The binder covers a mostly helical surface of its target, a protein listed as angiotensin-converting enzyme 2 from commelinids, possibly a single domain of it. The patch mixes oily and polar side chains along one helix and extends onto a neighbouring one. The binder is an 80-residue miniprotein that meets it with helices 1 and 4.

Target sequence: MGESSSASYIRMVQHLIEQCLLFHMSKDECIEALSKHANIKPVITSTVWKELEKENKEFFRAYMKDQEEKALEMEAMERIQKMLAEYAAKDPDNED

Starting binder: MSEQEQMLERLREFFVEDGVDPDDFDALVAIERARFEGEDDGPFSEDEQETLDRVEDVLGEELAEGLIGALNFIFALMAQ

The two are predicted to dock like this:
């Protein structure tokens, strides 16, 4: 019969969240990945994430801003790539 | 050093500090990597079970399951 340690479990979850942050994952991506692959209940991940935010407000403010900026940049790049692909694939017009 | 190796090293430090024998941790990584990659889906060998039992004796059932989950998370995150 094994013994559990709730404090050690929470520290492990915090550690895994920190690794998610190193990979630039959003909060929702973290919750999903830890639930799917590590069988960690989303409520636990969300609670630990919230506590990390309270203890590291400036870091998370910058992190969330960076995530938002990268998302906007990716959307703009995708729009440009679609425009370029559309022009490249367009049939030449027979104009004289 | 690869990003997977860095993540595994950080996890190793965490659990060794909690009392897991480093050799047992390394063996567990090999066990779980083989299973994640689909090379081994049979029952655990005697040596593998002994490794799992020692880790569970140190951490308790819940945290030992958590360690295995953390390994699978790392492998999944790095899987391309």
């Amino acid at each position: 019969m094994g013994e559990s340690s709730s404090a050690s479990y929470i520290r492990m979850v915090q550690h895994l969240i920190e690794q998610c942050l190193l990979f630039h994952m959003s909060k929702d991506e973290c919750i999903e990945a830890l639930s799917k692959h590590a069988n960690i209940k989303p409520v636990i991940t969300s609670t630990v994430w919230k506590e990390l935010e309270k203890e590291n407000k400036e870091f998370f403010r910058a992190y969330m801003k960076d995530q938002e900026e990268k998302a906007l940049e990716m959307e703009a790049m995708e729009r440009i790539q679609k425009m370029l692909a559309e022009y490249a694939a367009k049939d030449p017009d027979n104009e004289d | 050093m690869s990003e997977q190796e860095q993540m595994l090293e950080r996890l190793r430090e965490f659990f060794v500090e909690d009392g897991v024998d480093p050799d047992d941790f390394d063996a567990l990584v090999a066990i779980e990597r083989a299973r994640f990659e689909g090379e081994d889906d049979g029952p655990f060998s005697e040596d593998e079970q002994e490794t799992l039992d020692r880790v569970e004796d140190v951490l308790g059932e819940e945290l030992a399951e958590g360690l295995i989950g953390a390994l699978n998370f790392i492998f999944a995150l790095m899987a391309q």

All structures and binding effects here come from evaluating computer models of the interface, and none is measured. Each trial makes one or more replacements in the binder and is compared with the working design, the best one so far.

## Trial 1: I74L

Problem: What happens when I74L swaps one isomer for another in helix 4?

Solution: Predicted affinity increases, and L74 enters the working design. Both isoleucine and leucine only graze the target's Q19, so the contacts don't explain the gain.

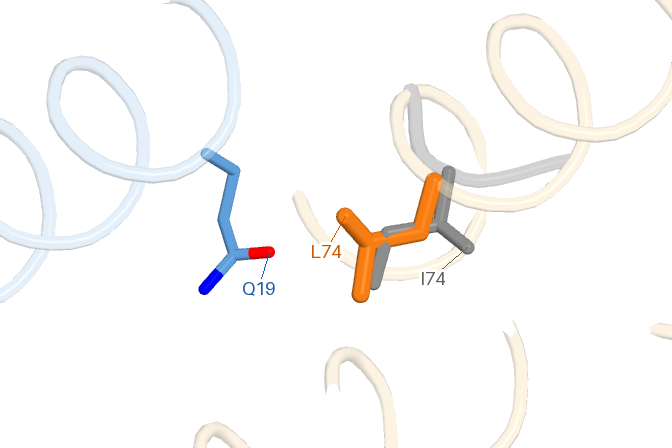
I74L beside the target's Q19, with the old side chain in gray, the new one in orange and target residues in blue. These views use one predicted model apiece and draw its polar contacts as dashes; the discussion ignores those that don't recur across predictions.

## Trial 2: G69I

Problem: How does helix 4 respond to G69I, which puts a branched side chain where there was none?

Solution: Computed binding drops sharply, and G69 stays. The glycine lies just within reach of the target's H37 and A38. With isoleucine the model finds no reliable binding arrangement, possibly because the helix passes too close to the target to fit the extra bulk.

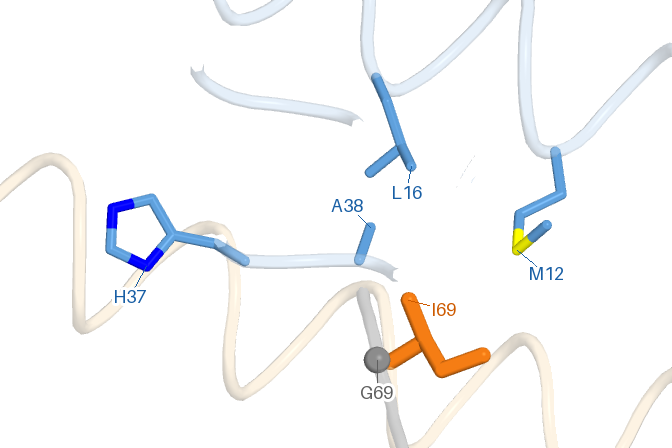
G69I with the target's M12, L16, H37 and A38.

## Trial 3: F14L, D18R and N72L

Problem: What do F14L and D18R in helix 1 do together with N72L in helix 4?

Solution: They are predicted to weaken binding greatly and are discarded. In the working design, F14 rests on the target's R11 and M12, D18 bonds to its S8 and R11, and N72 hydrogen-bonds to the backbone of its H37. The variant cannot be placed with confidence. Turning a salt bridge into two facing arginines is a plausible cause, but the three effects cannot be separated.

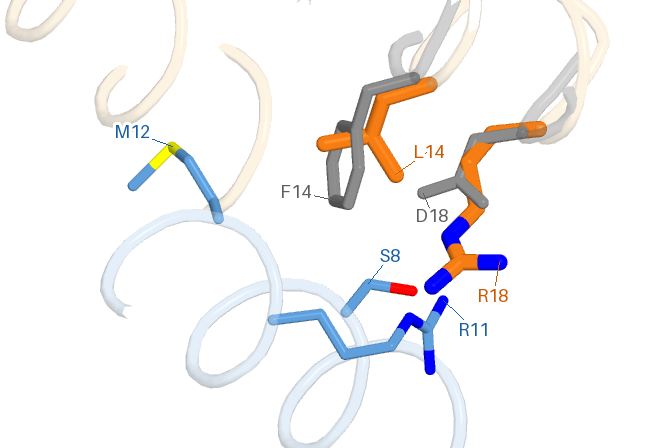
F14L and D18R laid onto the earlier design's pose, with the target's S8, R11 and M12.

## Trial 4: D18T, G66I and N72L

Problem: How does the combination of D18T, G66I and N72L fare?

Solution: The modelled interaction gets much weaker, and none is kept. Again there is no trustworthy pose. Threonine lacks the charge that pairs D18 with the target's R11, leucine lacks N72's hydrogen-bonding group, and isoleucine adds bulk where G66 skims the target's M12. Any of these could contribute.

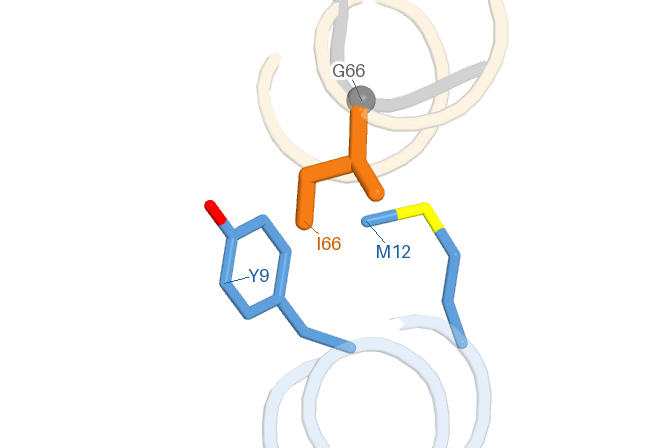
G66I laid onto the earlier design's pose, with the target's Y9 and M12.

## Trial 5: L63F

Problem: What is the effect of an aromatic ring in helix 4, introduced by L63F?

Solution: Predicted affinity decreases, so L63 remains. Leucine sits against the target's S8 and Y9. Phenylalanine keeps both and reaches M12 too, but the binder's neighbouring E62 loses contact with Y9. The ring may gain its extra contact by disturbing the fit around it.

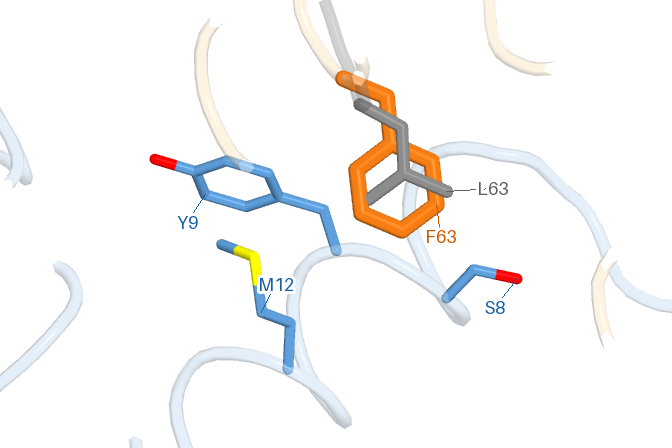
L63F with the target's S8, Y9 and M12.

## Trial 6: A70K

Problem: What follows when A70K places a long, charged side chain in helix 4?

Solution: Computed binding falls steeply, and the alanine is retained. A70 nestles against the target's L16, while the lysine variant has no dependable pose. This oily spot probably offers little room and nothing to compensate for burying a charge.

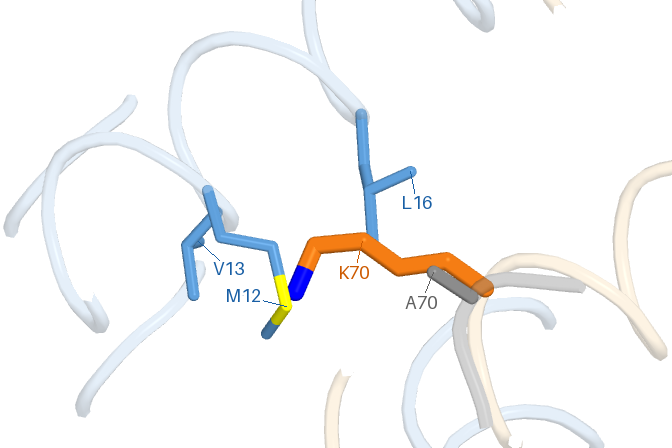
A70K laid onto the earlier design's pose, with the target's M12, V13 and L16.

## Trial 7: F14Q

Problem: How does F14Q, trading a ring for an amide in helix 1, affect the interface?

Solution: It is predicted to strengthen binding greatly, and Q14 joins the working design. Phenylalanine lay against the target's R11 and M12. Glutamine keeps the R11 contact and hydrogen-bonds to the backbone of the target's S8, which suggests that this site rewards a polar partner.

Other contacts shift too. The binder's E3 meets the target's L22, and its Q4 engages Q19 and F23, while its M7, E62 and N72 lose contacts with F23, Y9 and H37 respectively. Some of the benefit may come from this resettling.

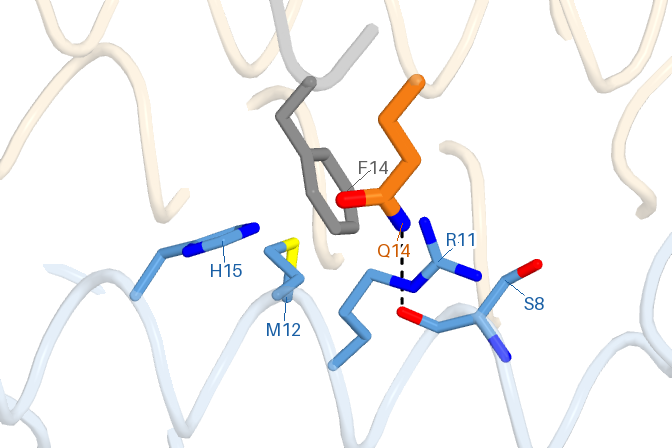
F14Q with the target's S8, R11, M12 and H15.

## Trial 8: E3R

Problem: What does E3R, a charge reversal near the start of binder helix 1, do?

Solution: The modelled interaction gets weaker, and the glutamate stays. Either side chain leans on the target's L22. The binder's F73 picks up the target's A33, but its Q4 loses both the hydrogen bond to Q19 and the contact with F23. The cost may therefore lie with the neighbour.

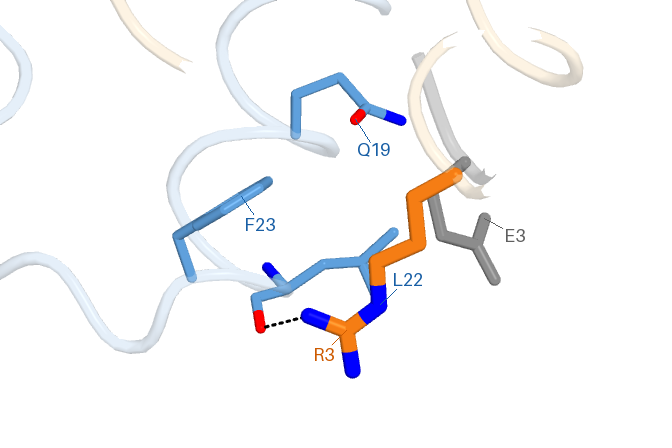
E3R with the target's Q19, L22 and F23.

## Trial 9: M7A, D21S and M78Y

Problem: What comes of combining M7A in helix 1, D21S in a loop and M78Y in helix 4?

Solution: Computed binding goes up, and all three are carried forward. M78 had no consistent contact in the working design, whereas Y78 hydrogen-bonds to the target's Q19 and lies against its F23. A7 keeps methionine's contact with Q19 but not with H15, and binder position 21 makes no lasting contact in either form.

Helix 4 gains elsewhere, with N72, F73 and L74 engaging the target's H37, A33 and L16 respectively, while the binder's E3 and Q4 let go. Tyrosine's ring and hydroxyl look well suited to their site, though the gain belongs to the set.

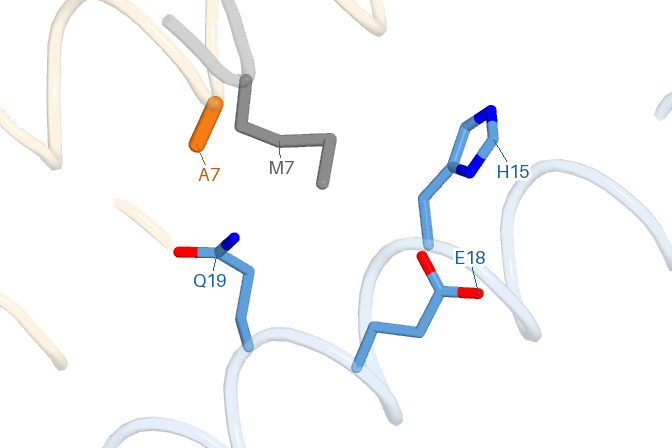
M7A with the target's H15, E18 and Q19.

## Trial 10: L74E

Problem: How does helix 4 fare with an acidic side chain from L74E?

Solution: The replacement is predicted to weaken binding, so L74 is kept. Leucine now touches the target's L16 and Q19. Glutamate trades these for a hydrogen bond to H15, while the binder's A7 loses Q19 and its N72 loses the bond to H37. One new polar contact apparently cannot repay those losses.

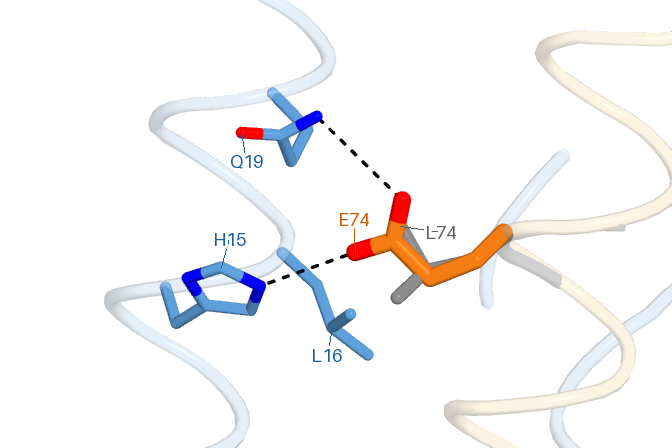
L74E with the target's H15, L16 and Q19.

## Trial 11: L11S, A70L and Q80K

Problem: What is the joint effect of L11S in helix 1, A70L in helix 4 and Q80K at the binder's tail?

Solution: Predicted affinity decreases a great deal, and the set is dropped. The binder's L11 only brushed the target's M12 and H15, and S11 hydrogen-bonds to H15. L70 touches the same M12 and L16 as alanine, and K80 loses glutamine's faint contact with the target's F23.

The binder also loses N72's bond to H37 and L74's contact with L16. Extra bulk at position 70 may push helix 4 away, in keeping with A70K, but this trial doesn't isolate it.

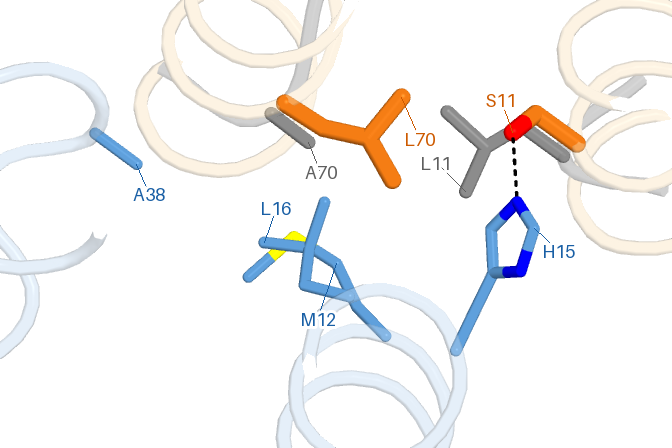
A70L and L11S with the target's M12, H15, L16 and A38.

## Trial 12: A7I

Problem: What changes when A7I enlarges a side chain in helix 1?

Solution: Computed binding is essentially unchanged, and A7 stays. Isoleucine adds the target's H15 to the existing Q19 contact, but the binder's R10 loses its salt bridge with the target's E18. The two effects may cancel.

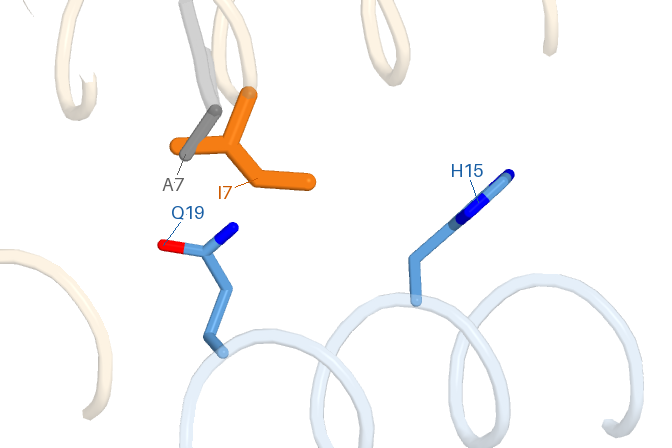
A7I with the target's H15 and Q19.

## Trial 13: D18E, G38R and L74V

Problem: Where do D18E in helix 1, G38R in a loop and L74V in helix 4 leave the design?

Solution: Predicted affinity holds about level, and the working design stands. Glutamate at binder position 18 keeps the hydrogen bond to the target's S8 and avoids aspartate's close approach to the like-charged target E3. V74 only skims the target's L16, where leucine engaged both L16 and Q19. Binder position 38 has no stable contact either way, and Q14 gains the target's M12. Eased repulsion might offset reduced packing.

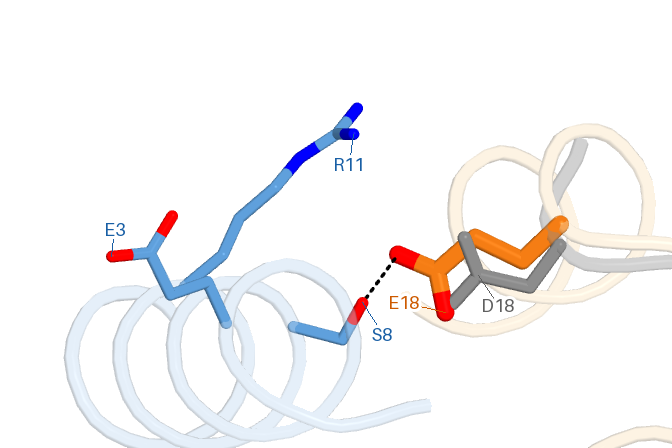
D18E with the target's E3, S8 and R11.

## Trial 14: Q14F, L74I and Y78M

Problem: What happens when Q14F, L74I and Y78M restore three starting residues?

Solution: The modelled interaction becomes far weaker, and the reversions are not adopted. F14 regains the target's M12 but cannot bond to the backbone of S8. I74 loses leucine's hold on the target's L16 and Q19, and M78 touches F23 without tyrosine's hydrogen bond to Q19. This agrees with the single replacements at positions 14 and 74, though tyrosine's share remains unknown.

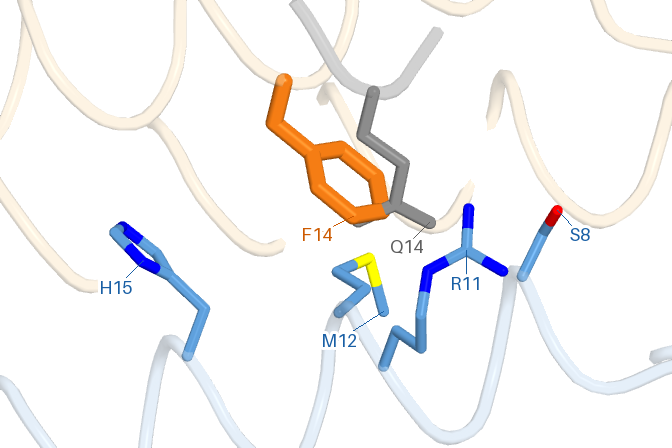
Q14F with the target's S8, R11, M12 and H15.

## Trial 15: R10L, L11W and G69L

Problem: How do the hydrophobic replacements R10L, L11W and G69L act together?

Solution: Computed binding goes down markedly, and all are set aside. L10 still touches the target's H15, but loses arginine's hydrogen bond to it and the salt bridge with the target's E18. W11 spreads over the target's M12, H15 and L16 and bonds to H15, while L69 presses on its A38.

The binder's E3, L67 and Y78 also gain contacts, yet its N72 and A76 lose H37 and its L74 loses L16. Lost polar bonds and crowding at position 69 are both plausible causes, and the added contacts do not make up the deficit.

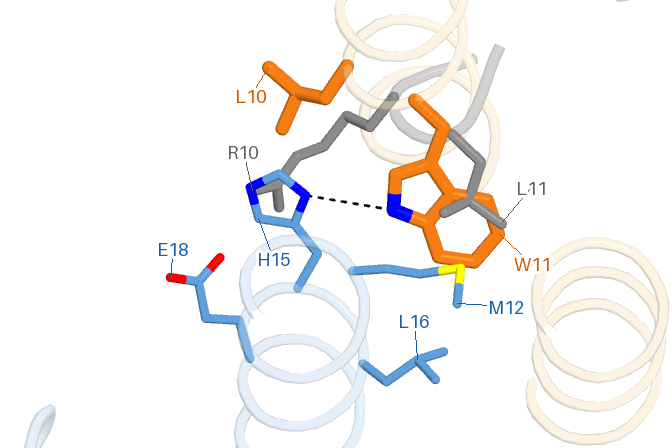
L11W and R10L with the target's M12, H15, L16 and E18.

## Trial 16: L77F

Problem: What does L77F do near the end of helix 4?

Solution: It is predicted to weaken binding, and L77 remains. Phenylalanine keeps leucine's contacts with the target's Q19 and F23 and adds M25, but the binder's L74 loses Q19. As at position 63, a ring seems to reach farther at a neighbour's expense.

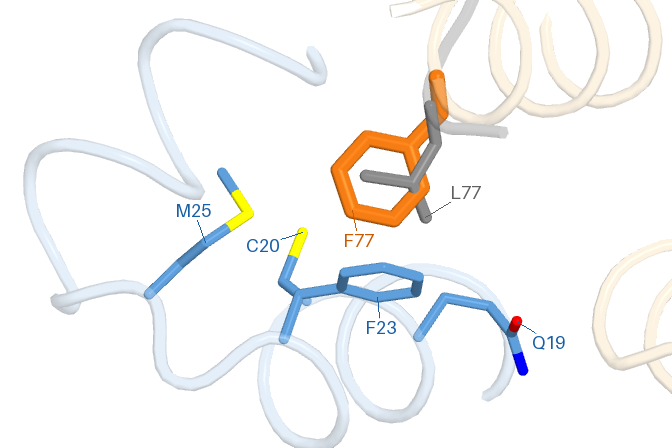
L77F with the target's Q19, C20, F23 and M25.

## What this target wants

The best design is the one from trial 9, carrying M7A, F14Q, D21S, I74L and M78Y. Its interface is modelled with confidence, and its predicted affinity is far higher than that of the start.

Final binder: MSEQEQALERLREQFVEDGVSPDDFDALVAIERARFEGEDDGPFSEDEQETLDRVEDVLGEELAEGLIGALNFLFALYAQ

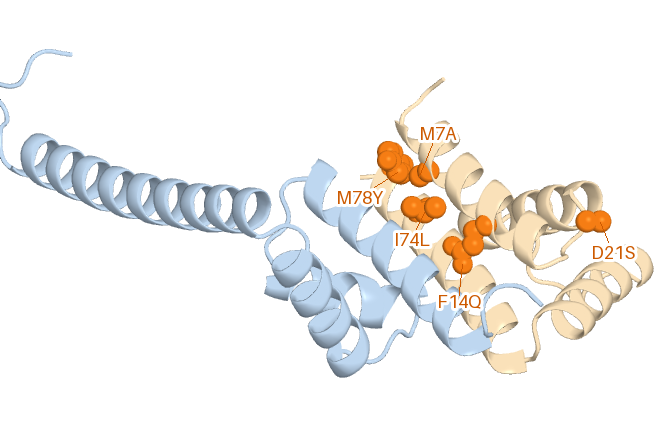
The whole final complex, with the target in pale blue, the binder in pale orange and side chains that differ from the start as orange spheres.

On binder helix 1, the predictions favor polar partners for the target's polar groups. Q14 has the clearest support, bonding to the backbone of the target's S8. In the final model, R10 pairs with the target's H15 and E18, E17 with its R11, and D18 with its S8, while F15 covers its M12.

On helix 4, they favor closely fitted hydrophobic side chains: L63 on the target's S8 and Y9, A70 on M12 and L16, L74 on L16 and Q19, and L77 on Q19 and F23. The binder's F73, never replaced, spans the target's L16, C20, A33, L34 and H37. N72 and A76 also hold H37, and Y78 combines packing on F23 with a hydrogen bond to Q19.

The predictions argue against bulk at binder positions 69 and 70, phenylalanine at 14, 63 or 77, glutamate at 74 and arginine at 3. Throughout, a new contact has to be weighed against what the neighbouring residues lose.